# A Nanobody Against a Four Helix Bundle Protein

An aspartate in a loop, just after a tyrosine and a phenylalanine, marked this site on a four helix bundle protein from Verrucomicrobiota. All structures and binding changes here were predicted by computer, not measured at the bench.

Target sequence: MSHHHFEELEVWKRSCRLSVEVLQLVEGMTLWALRDQIARSCISVPSNIAEGAERETDKEFRRFLNIAKGSAGELRTQLFIGTKAGYFDPEITKKLTTEAKEISNMIQGLSKTLKIPE

Starting nanobody: EVQLVESGGGLVQPGRSLTLSCAASGFTFRKSQMTWYRQAPGKQRELVAFIVKRTTYEADSVKGRFTISRDNAKNSIYLQMNSLRPEDTALYYCAAFAPISPGSGRRRKYWGQGTQVTVSS

The predicted pose of the binder on its target:
């Protein structure tokens, strides 16, 4: 299986870009517990896409795609909480959560293309 | 006290360029979430661009033509507006998402007074 495969996936590229944007948003937070949770969630999305793509089977790829999708949901929730708690400008997080939702839909679409033995 | 002072607006012909500036004071600038908005006559205020640290966003209507940037040494953000069109005519506002009071974890949006950009032949 080629290591170039996941770098060519649009969902991986977009989730990496989203992660950088989110990390820069939260860098200035004084509530460190929420900052750290958001940082872990955003990085986990592209990390799990890449790990799944490096596995030998489509069954394992789907498993990691499901984990990545779950992390996108966690990120959206944490951005919502931070916004309602007054840490983020709602207009900025609206753009970020919209992108996270689109990434989640792309992950689901990719997962559906996989052929699982058995 | 949070202060935002926009400058650089004016009357220009279509296809020309302008650079808007917003000088900020009264909060920790380098960590702030800074935004440009605009409001055309009879329309609602709309997001043009934002910058958080080095991450930038420009709205689809201006993408490829407008670029937001910041200079932490001057406590300023900029909006470089190229290939201006008549529909870019608006009052342009700088905004900052900054603490309600020194040391507060809670923030709110503060607005400048705006600078007028008019694009007309």
């Amino acid at each position: 299986m080629s290591h170039h495969h996941f770098e060519e996936l649009e969902v991986w590229k977009r989730s990496c870009r989203l992660s950088v944007e989110v990390l820069q948003l939260v860098e200035g937070m004084t509530l460190w517990a929420l900052r750290d949770q958001i940082a872990r969630s955003c990085i986990s999305v592209p990390s799990n896409i890449a790990e799944g793509a490096e596995r030998e089977t489509d069954k394992e790829f789907r498993r990691f795609l499901n984990i990545a999708k779950g992390s996108a949901g966690e990120l959206r929730t944490q951005l919502f909480i931070g916004t309602k708690a007054g840490y983020f400008d709602p207009e900025i997080t609206k753009k970020l959560t919209t992108e996270a939702k689109e990434i989640s839909n792309m992950i689901q679409g990719l997962s559906k293309t996989l052929k699982i033995p058995e | 006290e949070v202060q935002l002072v926009e400058s650089g607006g004016g009357l220009v012909q279509p296809g020309r360029s302008l650079t808007l500036s917003c000088a900020a004071s009264g909060f920790t600038f380098r960590k702030s979430q800074m935004t440009w908005y605009r409001q055309a006559p009879g329309k609602q205020r709309e997001l043009v661009a934002f910058i958080v640290k080095r991450t930038t966003y420009e709205a689809d209507s201006v993408k490829g033509r407008f670029t937001i940037s910041r200079d932490n040494a001057k406590n300023s953000i900029y909006l470089q507006m190229n290939s201006l069109r008549p529909e870019d005519t608006a009052l342009y506002y700088c905004a900052a998402f900054a603490p309600i009071s020194p040391g507060s974890g809670r923030r709110r949006k503060y607005w400048g007074q705006g600078t007028q950009v008019t694009v007309s032949s």

Numbering runs sequentially along each chain, not by an antibody scheme. On the target, that aspartate, Asp89, lay near a helix bearing Glu21, Gln24, Leu25 and Glu27 and another bearing Glu91, Ile92 and Lys95. The nanobody met them with its framework and its binding loops, CDR1 to CDR3. Each round mutated the best design so far, and only improvements were carried forward.

## Round 1: Positions 55 and 97

Mutating threonine 55 to alanine and phenylalanine 97 to glutamine gave a design that scored below the start. In CDR2, Thr55 had touched target Glu21 and hydrogen-bonded to Gln24, while Phe97 in CDR3 had rested on target Gly86, Phe88 and Asp89. The variant could not be placed reliably, and either mutation may have been responsible.

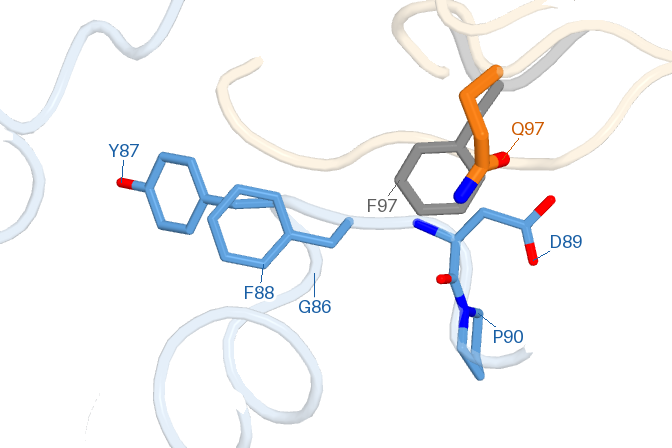
Phenylalanine 97 to glutamine, with the old side chain gray, the new one orange and target residues Gly86 to Pro90 blue. Here and below, any dashes link polar atoms that lie close in one sampled model; some don't hold up in repeat predictions, and the text doesn't count them.

## Round 2: Position 54

Arginine 54 to threonine scored above the start and was kept. This CDR2 residue had hydrogen-bonded to target Gln24 through its backbone alone. Threonine preserved that bond and added one from its side chain, suggesting that a short hydroxyl group suited the nearby amide better than a long, charged chain.

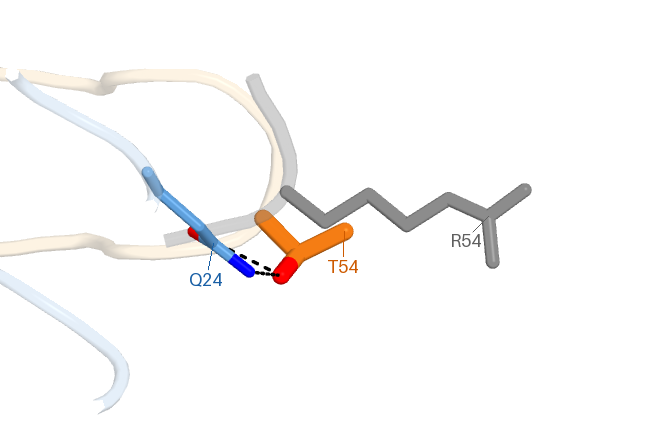
Arginine 54 to threonine, beside target Gln24.

## Round 3: Position 52

With valine 52 changed to tyrosine, the nanobody scored above the best design so far and replaced it. Valine, in CDR2, had lain against target Leu25 and Ile92. Tyrosine kept these hydrophobic contacts, reached target Gln24 and hydrogen-bonded to its backbone. A large ring with a polar tip probably made fuller use of this surface, although neighbouring contacts also changed.

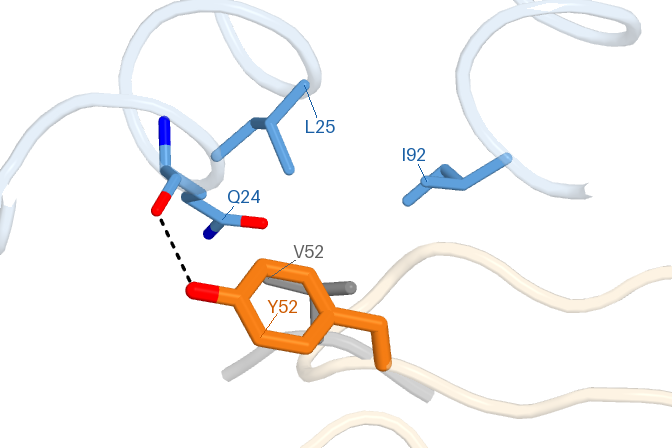
Valine 52 to tyrosine, with target Gln24, Leu25 and Ile92.

## Round 4: Positions 31 and 97

Lysine 31 to threonine, paired with phenylalanine 97 to methionine, scored above the best design so far, and both were carried forward. In CDR1, Lys31 had lacked a steady partner, and Thr31 only grazed target Glu27. The flexible Met97 stayed on target Phe88 and Asp89 but gave up Tyr87. Elsewhere, binder Arg30 gained a salt bridge to target Glu27, and binder Gln33 regained target Leu25. Neither mutation could be credited alone.

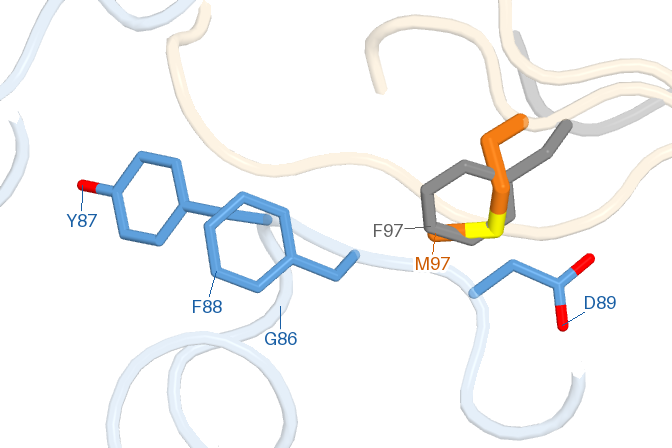
Phenylalanine 97 to methionine, beside target Gly86 to Asp89.

## Round 5: Position 52

Tyrosine 52 to phenylalanine scored below the best design so far. By this stage, the tyrosine was touching target Glu21 and hydrogen-bonding to its backbone. Phenylalanine still covered target Gln24, Leu25 and Ile92 but lost Glu21, and binder Arg30 lost its salt bridge. Since the rings differ only by a hydroxyl, that group probably helped to seat CDR2.

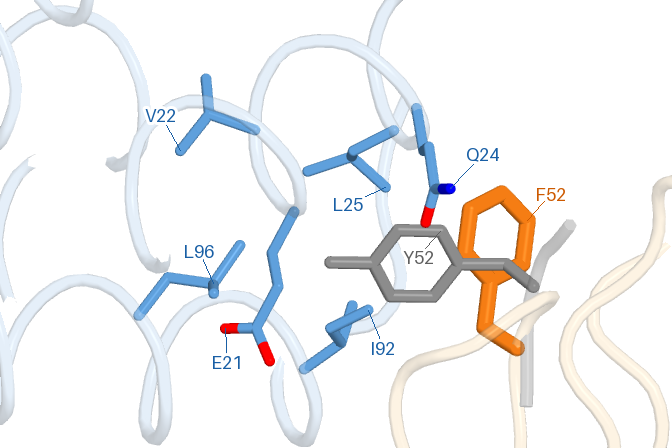
Tyrosine 52 to phenylalanine, near target Glu21, Gln24, Leu25 and Ile92.

## Round 6: Position 33

After glutamine 33 was mutated to phenylalanine, the variant scored far below the best design so far. From CDR1, Gln33 had leaned on target Leu25 and Ile92 while hydrogen-bonding to the backbone of Tyr87 and Asp89. No dependable pose emerged for the variant. A bulky ring cannot make those bonds and may have crowded the site.

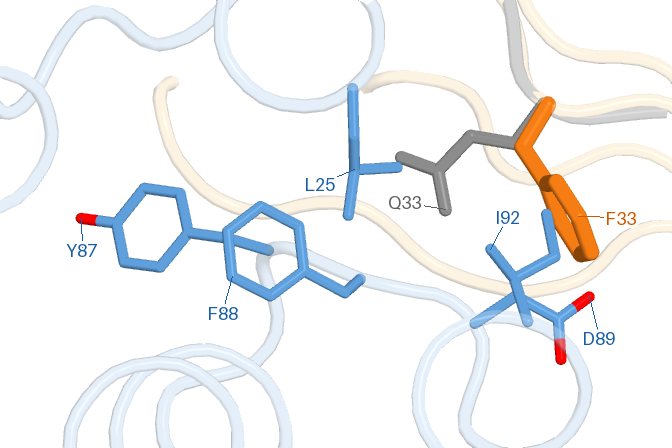
Glutamine 33 to phenylalanine, laid onto the earlier pose near target Leu25, Tyr87, Asp89 and Ile92.

## Round 7: Positions 55 and 106

Together, threonine 55 to asparagine and arginine 106 to methionine scored below the best design so far. Asn55 still met target Glu21 but lost the hydrogen bonds to Gln24, and binder Thr54 lost its backbone bond there too. Position 106, in CDR3, only brushed the target around Ala85 before and after. Position 55 was thus the likelier cause, though it was not isolated.

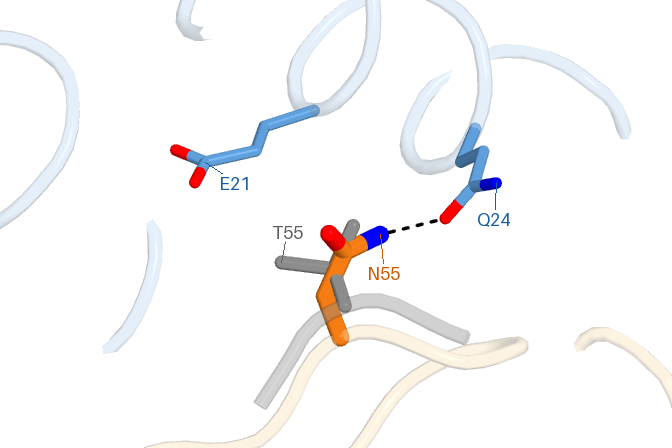
Threonine 55 to asparagine, with target Glu21 and Gln24.

## Round 8: Positions 33 and 52

The mutations glutamine 33 to histidine and tyrosine 52 to valine scored far below the best design so far. His33 stayed against target Leu25 and Ile92 but bonded to the backbone of Leu25 instead of the loop. Val52 no longer reached target Glu21 or Leu25. Valine had already trailed tyrosine in round 3, and losing the bonds to the loop plausibly added to the cost.

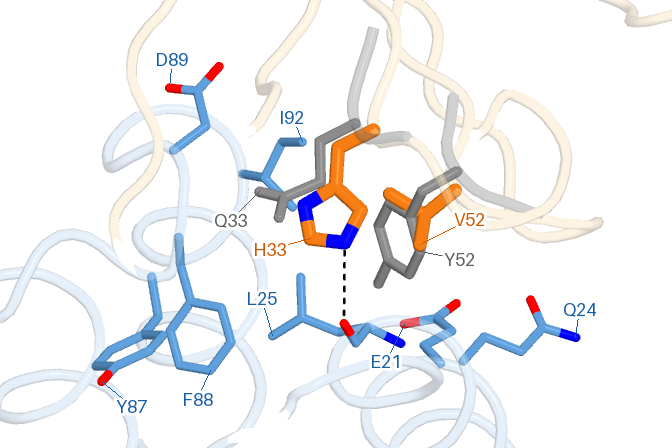
Tyrosine 52 to valine and glutamine 33 to histidine, near target Glu21, Leu25, Tyr87, Asp89 and Ile92.

## Round 9: Positions 53 and 109

A variant combining lysine 53 to serine with lysine 109 to tyrosine scored far below the best design so far. Lys53 in CDR2 had formed a salt bridge with target Glu27, as had Lys109 in CDR3 with target Asp89. Ser53 touched only target Gln24, Tyr109 lay against target Asp89 with a hydrogen bond, and the nanobody shifted. Neutral contacts apparently could not replace the charge pairs, though each mutation's share was unknown.

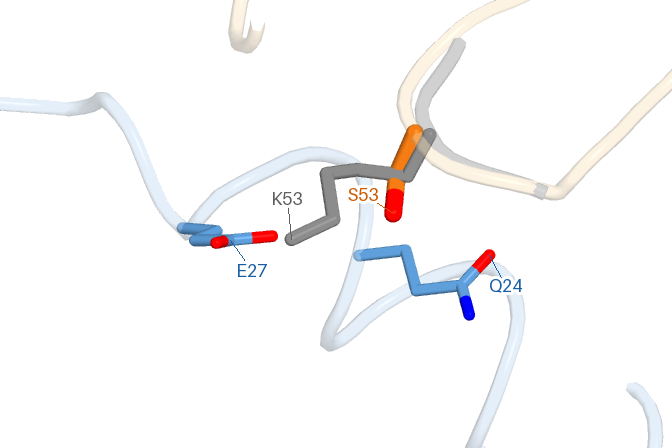
Lysine 53 to serine, with target Gln24 and Glu27.

## Round 10: Positions 53 and 97

Lysine 53 to tyrosine, made with methionine 97 to phenylalanine, scored far below the best design so far. Tyr53 kept only target Gln24, while Phe97 added target Tyr87 to its contacts. Target Glu27 lost its salt bridges to binder Lys53 and Arg30. Leaving that acid unpaired may explain much of the drop, but the ring at 97 could also have contributed.

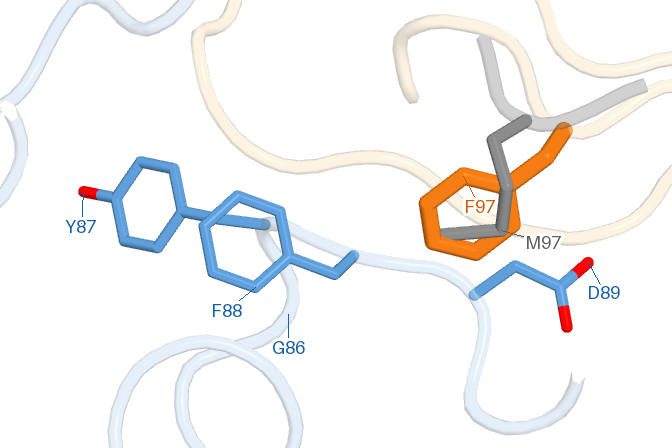
Methionine 97 to phenylalanine, beside target Gly86 to Asp89.

## Round 11: Position 33

Changing glutamine 33 to leucine produced a design that scored far below the best design so far, with no trustworthy placement on the target. Leucine is close to glutamine in size, but its side chain cannot hydrogen-bond to the backbone of target Tyr87 and Asp89. Alongside the phenylalanine and histidine variants, this suggested that the amide mattered beyond filling space.

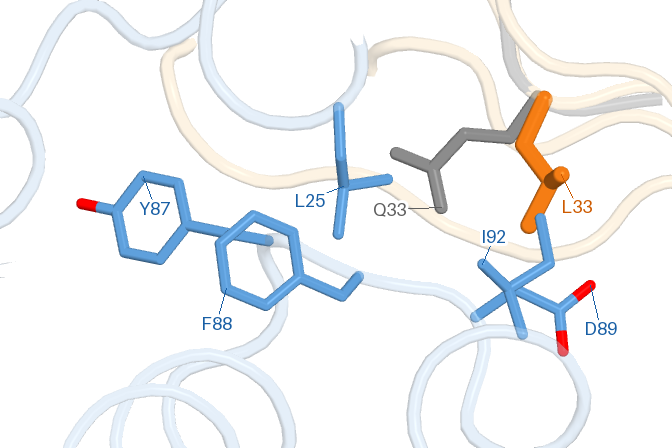
Glutamine 33 to leucine, laid onto the earlier pose near target Leu25, Tyr87, Asp89 and Ile92.

## Round 12: Positions 52 and 97

Tyrosine 52 to isoleucine and methionine 97 to phenylalanine jointly scored below the best design so far. Ile52 held target Gln24, Leu25 and Ile92 but lost Glu21, much as phenylalanine had in round 5. Phe97 spread along the target loop from Gly86 to Asp89. Broader contact there did not rescue the design, and the mutations' effects could not be separated.

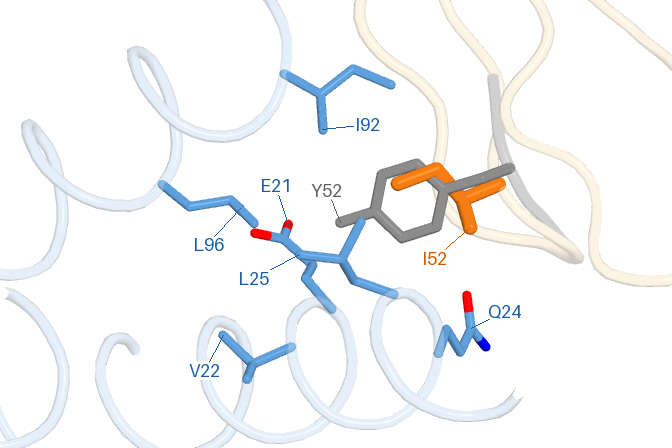
Tyrosine 52 to isoleucine, near target Glu21, Gln24, Leu25 and Ile92.

## Round 13: Position 55

With threonine 55 mutated to aspartate, the nanobody scored far below the best design so far. Threonine had sat against target Glu21 and hydrogen-bonded to Gln24. Aspartate would put a negative charge beside that glutamate, so repulsion was a reasonable explanation, although the variant's pose was too uncertain to confirm it.

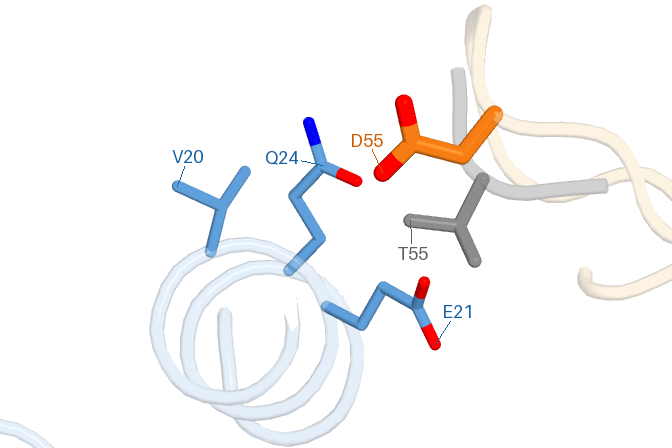
Threonine 55 to aspartate, with target Val20, Glu21 and Gln24.

## Round 14: Position 105

Glycine 105 to valine scored far below the best design so far. This CDR3 glycine had skimmed target Thr30, Gly86 and Tyr87. Valine settled against Tyr87, and binder Leu47 picked up target Glu91, so the contacts did not explain the result. Perhaps CDR3 needed a backbone shape that glycine allows and valine resists.

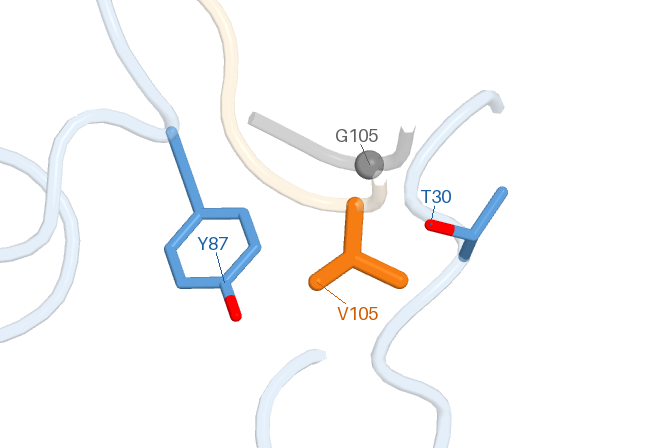
Glycine 105 to valine, with target Thr30 and Tyr87.

## Round 15: Position 57

The mutation tyrosine 57 to arginine scored far below the best design so far. Tyr57, in CDR2, had rested against target Lys95, and the variant yielded no reliable pose. An aromatic ring can lie along a lysine's hydrocarbon stem, whereas arginine may have brought like charges together.

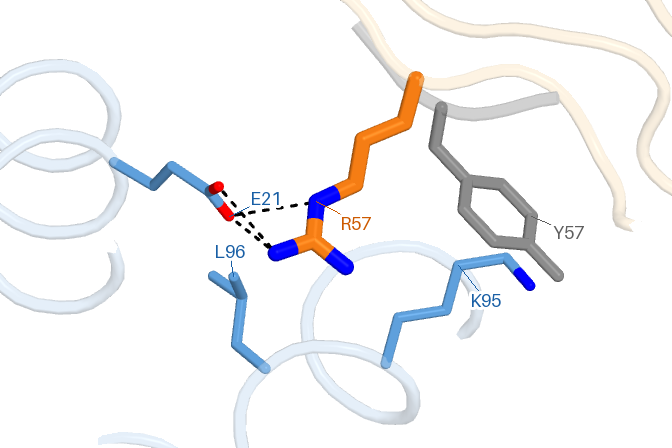
Tyrosine 57 to arginine, with target Glu21, Lys95 and Leu96.

## Round 16: Positions 52 and 53

Combined, tyrosine 52 to isoleucine and lysine 53 to tyrosine scored far below the best design so far. Ile52 retained only target Leu25 and Ile92, and Tyr53 touched target Gln24 without pairing with Glu27. The missing backbone hydrogen bond and salt bridge probably both counted, in keeping with earlier rounds.

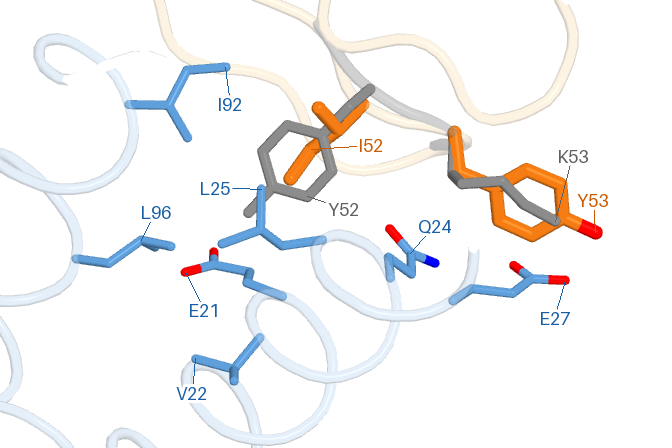
Tyrosine 52 to isoleucine and lysine 53 to tyrosine, near target Glu21, Gln24, Leu25, Glu27 and Ile92.

## What the Target Wants

The best design overall came from round 4 and scored far above the start, with moderate confidence in its predicted interface. It carried lysine 31 to threonine, valine 52 to tyrosine, arginine 54 to threonine and phenylalanine 97 to methionine.

Final nanobody: EVQLVESGGGLVQPGRSLTLSCAASGFTFRTSQMTWYRQAPGKQRELVAFIYKTTTYEADSVKGRFTISRDNAKNSIYLQMNSLRPEDTALYYCAAMAPISPGSGRRRKYWGQGTQVTVSS

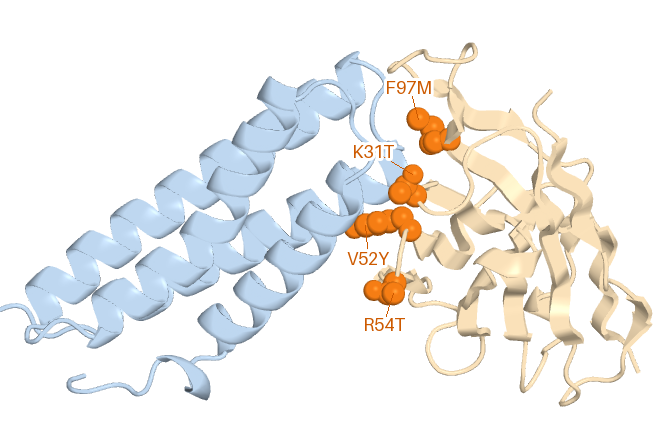
The final complex, with the target pale blue, the binder pale orange and side chains that differ from the start as orange spheres.

The predictions favored binder side chains that covered target Leu25 and Ile92 while hydrogen-bonding to nearby backbone: glutamine at 33 and tyrosine at 52. They also favored threonines at 54 and 55 beside target Gln24, tyrosine at 57 against target Lys95, and glycine at 105. Lysines at 53 and 109, facing target Glu27 and Asp89, were supported only by paired mutations, as were binder Thr31 and Met97.

The same predictions argued against purely hydrophobic residues at 33 or 52, a negative charge at 55, a positive charge at 57, added bulk at 105 and giving up the salt bridges.